The target is the FKBP-type PPIase domain of trigger factor from Aromatoleum aromaticum.

Target sequence: GDRVVIDFAGRKDGELFEGGKAQDFPFVIGAGSMLKDFESAVGGLKVGETKTFEMTFPEDYHAADLAGQKVEFEITVKGVEAPILP

Starting binder sequence: SERVIKRIKEELMRITGKKEEIEIVYNTVKNKKAALLFLLRMMKASKEQQKEFKRLRKILKKQ

Predicted structure:
Amino acid sequence: GDRVVIDFAGRKDGELFEGGKAQDFPFVIGAGSMLKDFESAVGGLKVGETKTFEMTFPEDYHAADLAGQKVEFEITVKGVEAPILP
Amino acid sequence: SERVIKRIKEELMRITGKKEEIEIVYNTVKNKKAALLFLLRMMKASKEQQKEFKRLRKILKKQ
């Protein structure tokens, strides 16, 4: 699938968590590598679009501080790696 | 250390089989620790892989 470049920021209870924020992250749409909620959110965005979405980690998640917790991600799609115009 | 972070990238590649995807992330994102932590939290993983992700995340947080 297409590779896009995204910025993202994840927050739990309003605070950024470590590993929840990055800039210029290359993401391959349709690769199926990430949790479904994150994949769906990115796959639905257009270049230049910013979306905030919530996801809840499974109750049985291996990070106890995240298990059953709701987090909010803000994602911006900044560009595509294979633009139509050179 | 940068060496430890690179080893974690390599372990993540081995565990998941997603070599090219992880390599591109590692080489593109400036904050490599943050990028790898994100992958370790958000990539699909079997229960066995999740145990490895937890171990790697603990090591990475100390970097």

Every structure and every change in binding described here is a prediction, not a measurement.

Compared with the starting binder, does a mutant carrying Val29Glu and Phe38Trp bind better? No, predicted binding falls sharply. The binder's Val29, in a loop, rests against target Phe25, and its Phe38, on helix 3, sits among target Phe8, Phe25, Met34, Phe38 and Phe73. The mutant cannot be placed reliably on the target. A charge beside a ring or a larger ring in the pocket could each be responsible, so the starting binder remains the working design.

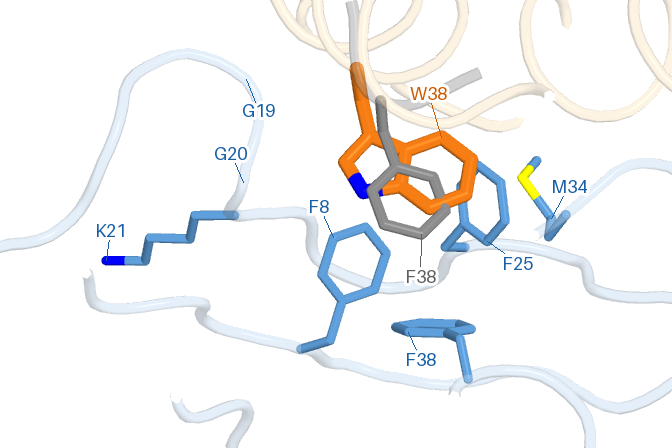
Phe38Trp near target Phe8, Phe25, Met34 and Phe38, with the old side chain gray, the new one orange and target residues blue. In every panel, a dashed line is a polar contact in that particular model; the discussion ignores those that don't recur across predictions.

What is your call on Thr28Asn: keep, cut or indifferent? Keep; predicted binding improves. Both side chains lie against target Pro26 from helix 2, and the binder's Lys44 gains a contact with target Leu35. These contacts do little to explain the gain, but Asn28 joins the working design.

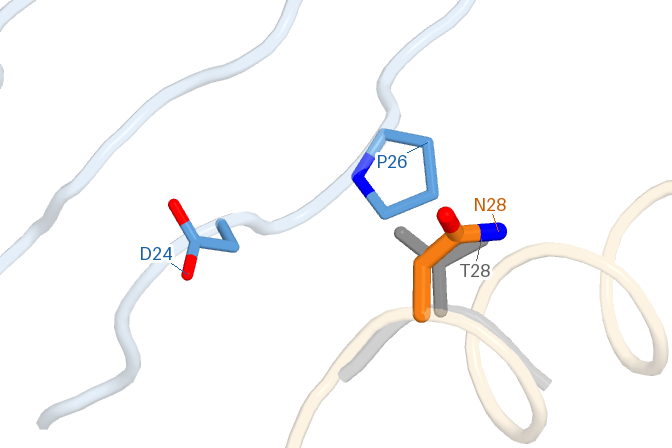
Thr28Asn beside target Asp24 and Pro26.

True or false: Ala34Phe with Lys61Tyr strengthens binding? False; modelled binding is much weaker. On helix 3, position 34 only grazes target Gly19 and Lys21, whether alanine or phenylalanine. On helix 4, Tyr61 leans on target Glu18, which the lysine hardly reached. The binder's Lys44 loses target Leu35. Neither mutation can be blamed alone, and both are dropped.

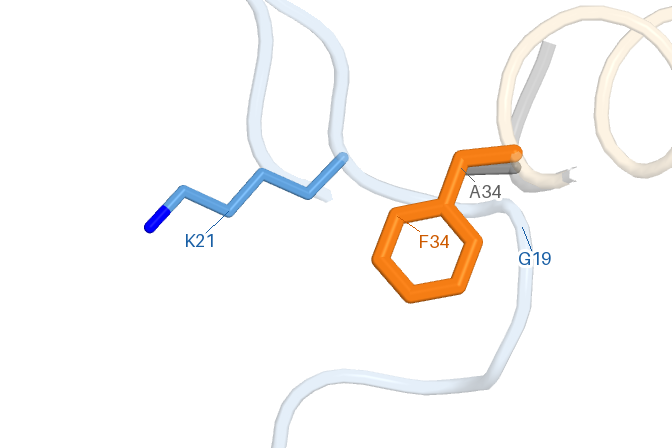
Ala34Phe beside target Gly19 and Lys21.

Is binding preserved, improved or reduced following Ile24Glu and Lys44Pro? Improved, by prediction. On helix 2, Glu24 keeps the isoleucine's contacts with target Arg3 and Pro26 and adds a salt bridge to that arginine. In the loop after helix 3, Pro44 gives up the lysine's hydrogen bonds and lies against target Gly32, Ser33 and Met34. The binder's Asn28 also gains a hydrogen bond to the backbone of target Asp24. Charge pairing and a stiffer loop may both help, and both mutations are carried forward.

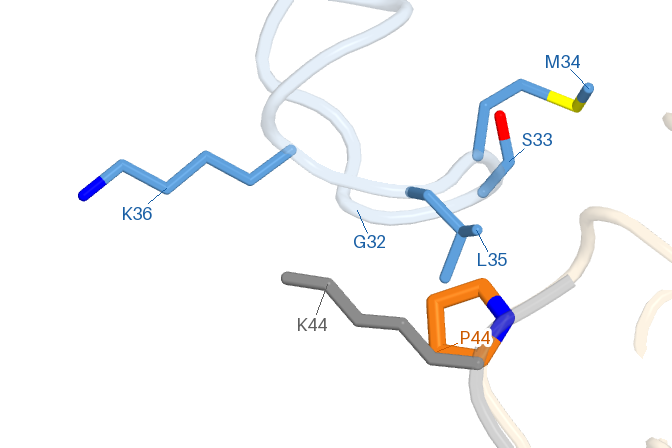
Lys44Pro beside target Gly32, Ser33, Met34 and Leu35.

Against the working design, does the Met13Ala mutant bind better? No, computed binding is on a par. Neither side chain makes a lasting contact with the target from this spot on helix 1, which probably explains the indifference. Met13 stays.

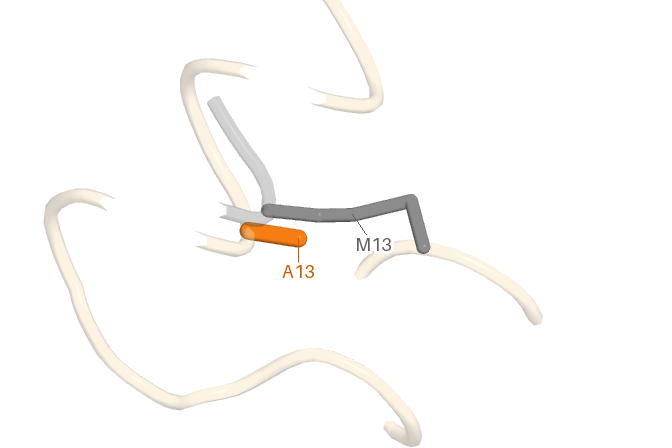
Met13Ala, with no target residue near enough to draw.

Would you keep Gln50Glu, cut it, or not mind? Cut it; predicted binding worsens. Both residues touch target His62 from helix 4, but the binder's Met42 loses target Leu35 and Met55, and its Pro44 loses target Ser33. The new charge may shift how the binder sits, at a cost to those contacts.

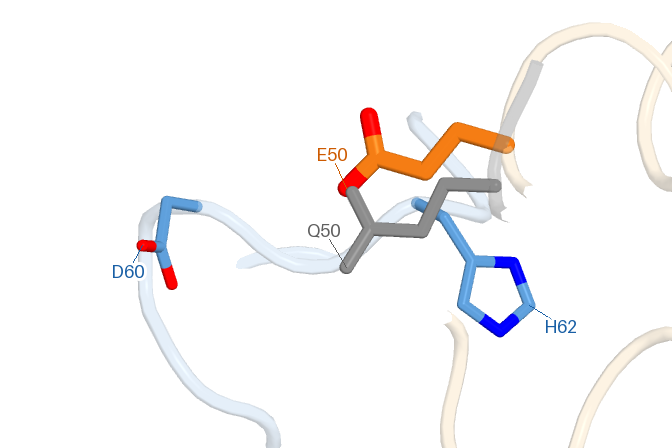
Gln50Glu near target Asp60 and His62.

Is it true that Lys33Asn strengthens binding? It is false; the model has binding getting weaker. Lys33, on helix 3, forms a salt bridge with target Glu18, while the shorter, neutral asparagine holds on to nothing. The binder's Met42 and Pro44 also shed contacts. The charge pair appears useful, and the lysine stays.

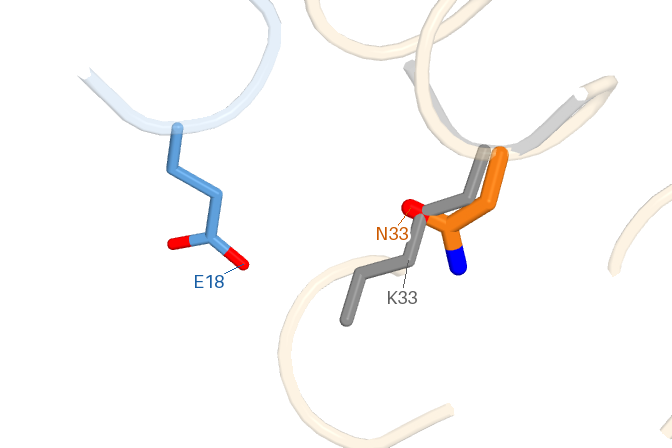
Lys33Asn beside target Glu18.

Does Pro44Ser preserve, improve or reduce binding? It reduces predicted binding. Serine trades the proline's snug fit against target Gly32, Ser33 and Met34 for hydrogen bonds to the backbone of the last two. Lysine also made hydrogen bonds here, so the loop seems to get more from proline's shape and rigidity than from such bonds. Pro44 is retained.

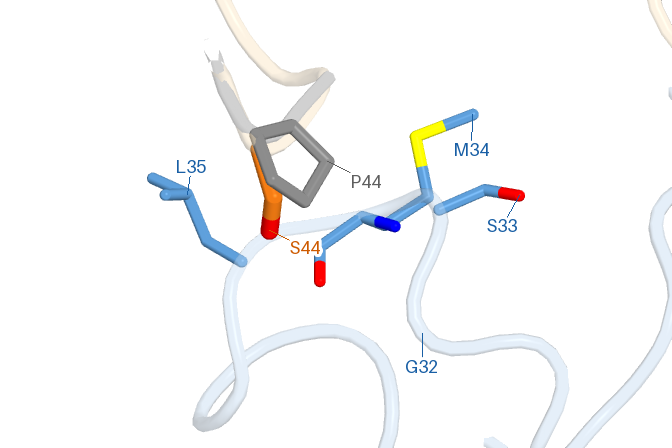
Pro44Ser beside target Gly32, Ser33, Met34 and Leu35.

Does the Ala34Leu mutant improve on the working design? No, predicted binding declines steeply. Like alanine, leucine only brushes target Gly19 and Lys21, while the binder's Arg41, Met42 and Lys54 each lose a contact. Both mutants with a bulky residue here have fared badly, suggesting that helix 3 needs a small side chain at this spot to settle onto the target. Ala34 stays.

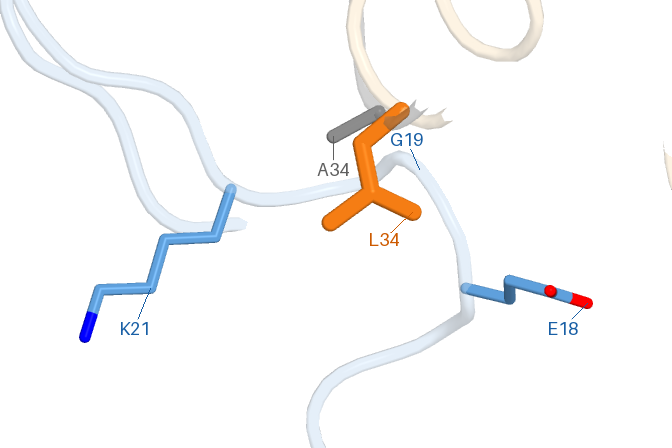
Ala34Leu near target Glu18, Gly19 and Lys21.

What about Val29Ile: keep, cut or indifferent? Cut; computed binding is far worse. Isoleucine still meets target Phe25 and now reaches Asp24, but the binder's Asn28 loses its hydrogen bond to that residue's backbone, and Met42 loses target Leu35 and Met55. Even one extra carbon may be enough to crowd this loop.

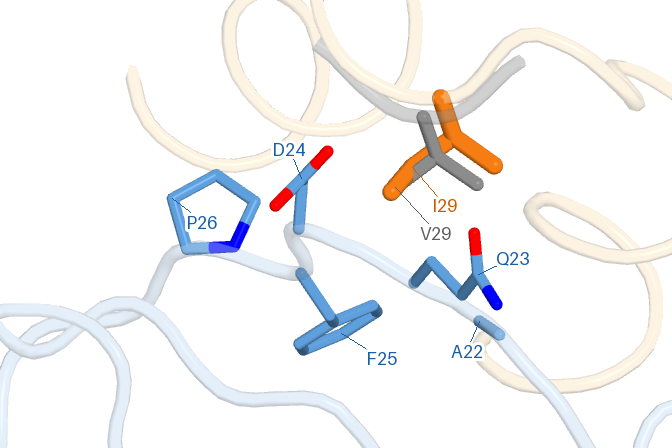
Val29Ile beside target Ala22, Asp24, Phe25 and Pro26.

True or false: Val29Trp together with Leu40Thr strengthens binding? False; predicted binding drops greatly, and no trustworthy bound arrangement emerges. Val29 sat against target Phe25, while Leu40, on helix 3, only skimmed target His62. Crowding by tryptophan would fit the isoleucine result, though the threonine may contribute. Both are discarded.

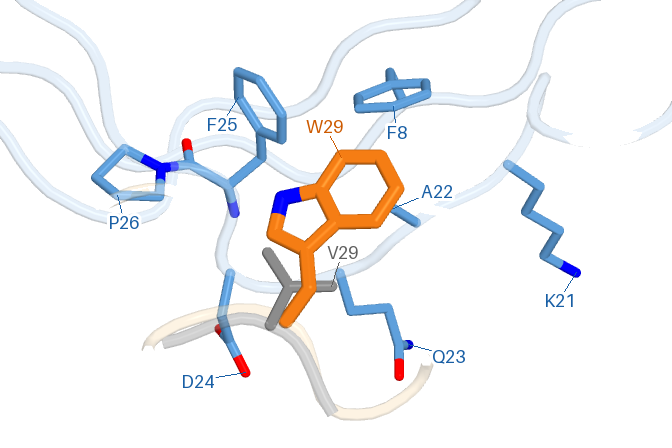
Val29Trp, overlaid on the earlier design's pose, near target Phe8, Ala22, Asp24 and Phe25.

After Ala35Asn, is binding preserved, improved or reduced? Greatly reduced, in the model. Ala35, on helix 3, hardly reaches target Phe25, whereas asparagine presses against it. The binder's Val29 loses that ring, and its Asn28 loses both target Asp24 and Pro26. A larger, polar group probably pushes these neighbours away, so the alanine stays.

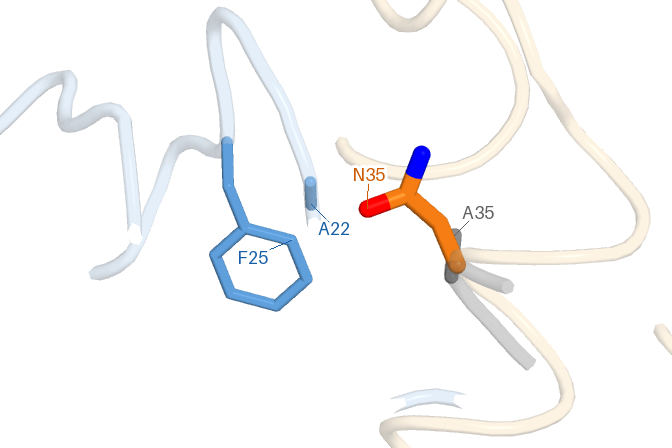
Ala35Asn beside target Ala22 and Phe25.

Does the Phe38Gly mutant bind better than the working design? No, predicted binding declines. The binder's ring filled the pocket of target Phe8, Phe25, Met34, Phe38 and Phe73, and glycine merely grazes target Gly19. The salt bridge from binder Lys33 disappears too. An empty hydrophobic pocket is the likely cost, perhaps with a less stable helix, and the phenylalanine is kept.

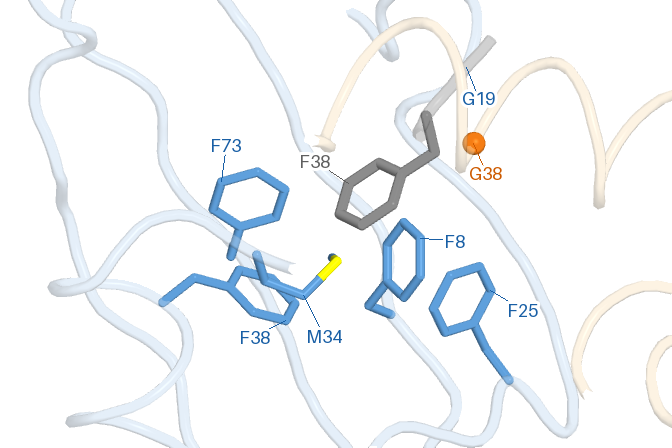
Phe38Gly among target Phe8, Gly19, Phe25, Met34, Phe38 and Phe73.

How would you call Leu37Phe: keep, cut or indifferent? Cut; modelled binding worsens markedly. Either side chain lies over target Glu18 and Gly19 from helix 3. With the ring, however, the binder's Lys33 loses its salt bridge, Arg41 loses target Phe17 and Met42 loses target Leu35. The stiffer, bulkier group seems to fit poorly against this loop.

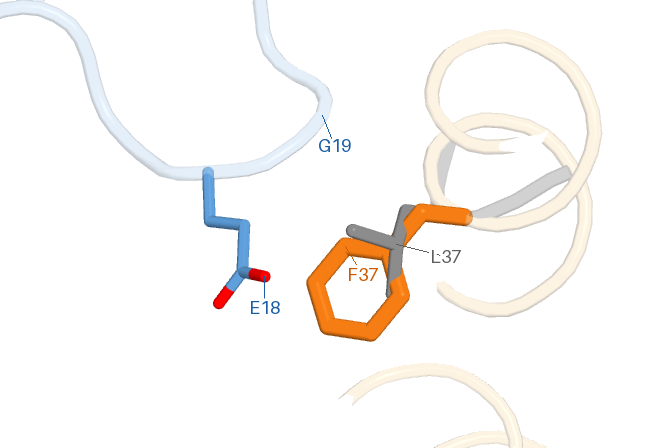
Leu37Phe beside target Glu18 and Gly19.

Is it true or false that Phe53Asp strengthens binding? False; predicted binding is far weaker. Phe53, on helix 4, rests against target His62, and aspartate makes no lasting contact. The binder's Asn28, Lys33 and Leu37 lose contacts as well. Such scattered losses suggest that the ring may also support the binder's own fold, and it stays.

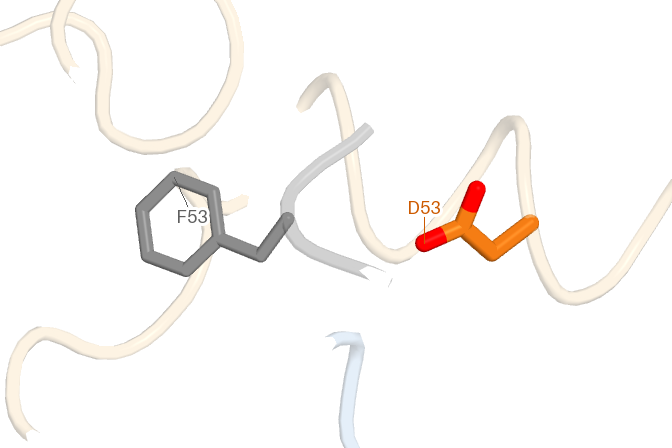
Phe53Asp, with the old binder overlaid on the new pose and no target residue near enough to draw.

Is binding preserved, improved or reduced by Asn28Lys? Reduced, as computed. Lysine keeps target Pro26 and reaches Val5, but it gives up the hydrogen bond to the backbone of target Asp24 and brings a positive charge close to target Arg3. Repulsion and the lost bond plausibly outweigh the added contact, so Asn28 remains.

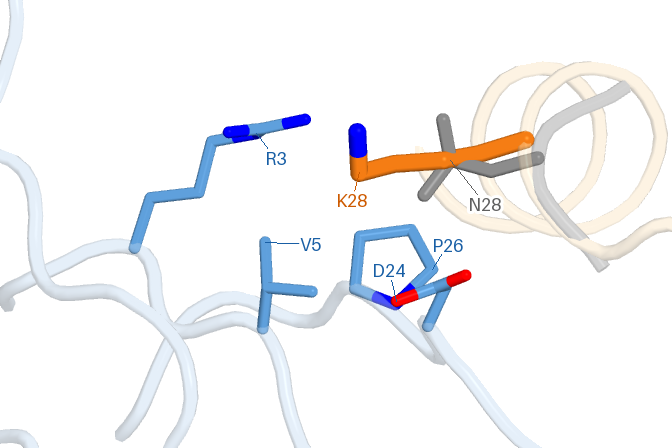
Asn28Lys near target Arg3, Val5, Asp24 and Pro26.

Compared with the working design, does the Arg41Tyr mutant bind better? Yes, predicted binding improves. Arg41, on helix 3, touched target Phe17 and Leu66, hydrogen-bonded to the backbone of Glu18 and formed a salt bridge with Asp65. Tyrosine keeps Phe17 and Leu66, lies against Ala63 and Asp65, and hydrogen-bonds to Asp65, while the binder's backbone still bonds to target Tyr61. A ring with a polar tip appears to suit this partly hydrophobic site, and Tyr41 enters the working design.

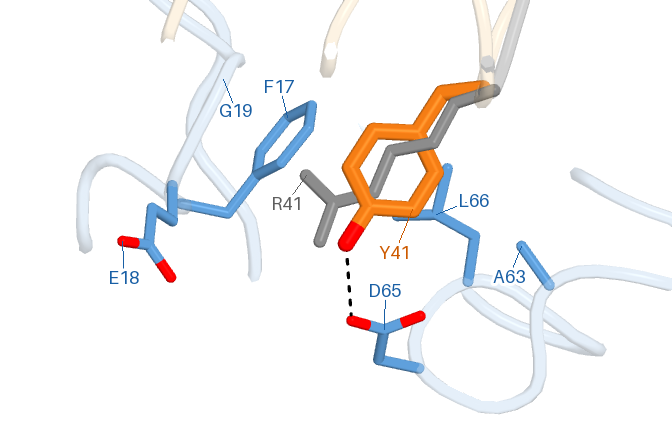
Arg41Tyr among target Phe17, Glu18, Ala63, Asp65 and Leu66.

Keep, cut or indifferent for Glu24Tyr with Arg57Leu? Cut; binding is predicted to worsen. Tyr24 still touches target Arg3 and Pro26 but cannot form the salt bridge. On helix 4, Leu57 retains target Ala63 but loses the arginine's hydrogen bonds to the side chain and backbone of target His62. Either polar loss could matter, and this mutant does not separate them.

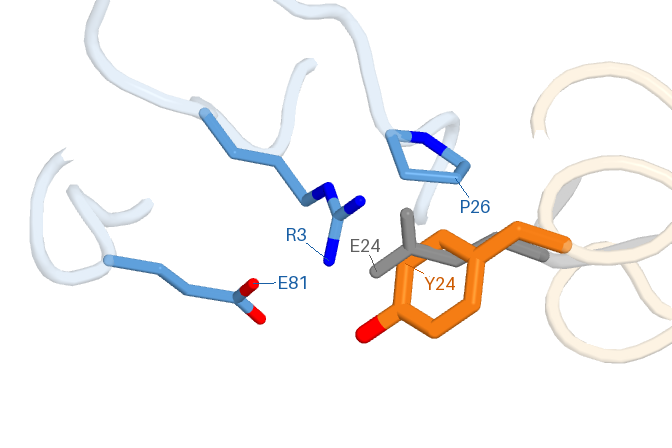
Glu24Tyr near target Arg3, Pro26 and Glu81.

True or false: Val29Ile with Tyr41Phe strengthens binding? False; modelled binding weakens. Ile29 touches target Ala22 as well as Phe25. Phe41 keeps the tyrosine's ring contacts but has no hydroxyl to offer target Asp65. Since Val29Ile was harmful alone in an earlier design, the decline cannot be pinned on the missing hydroxyl. Neither mutation is kept.

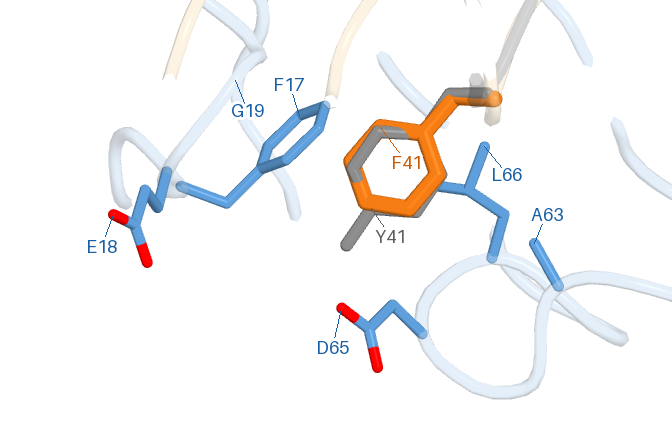
Tyr41Phe among target Phe17, Ala63, Asp65 and Leu66.

The best design overall carries Ile24Glu, Thr28Asn, Arg41Tyr and Lys44Pro. It is predicted to bind far better than the starting binder, with a confidently modelled interface.

Final binder sequence: SERVIKRIKEELMRITGKKEEIEEVYNNVKNKKAALLFLLYMMPASKEQQKEFKRLRKILKKQ

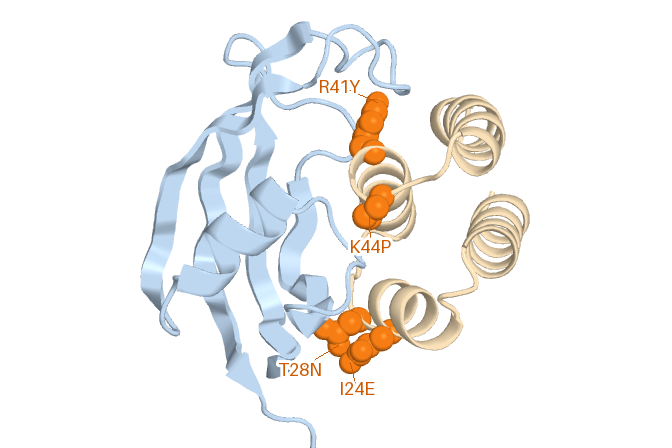
The final complex, with the target pale blue, the binder pale orange and the side chains that differ from the start as orange spheres.

So what does this target want? The predictions favor a hydrophobic centre on helix 3, with binder Phe38 in the pocket around target Phe8, Phe25 and Phe73, and binder Met42 reaching target Leu35, Met55 and Phe57. Nearby, they favor tyrosine at binder position 41, between target Phe17 and Asp65, leucine at 37, valine at 29 and proline at 44.

Around that centre, the favored designs pair binder Glu24 with target Arg3, binder Lys33 with target Glu18, and binder Asn28 with the backbone of target Asp24. The binder's Gln50, Phe53 and Arg57 gather at target His62. The contributions of Glu24 and Arg57 are less certain, since each changed only alongside another mutation.

The predictions go against enlarging binder positions 29, 34, 35 and 37, emptying the central pocket, placing a positive charge near target Arg3, and putting acidic residues at binder positions 50 or 53.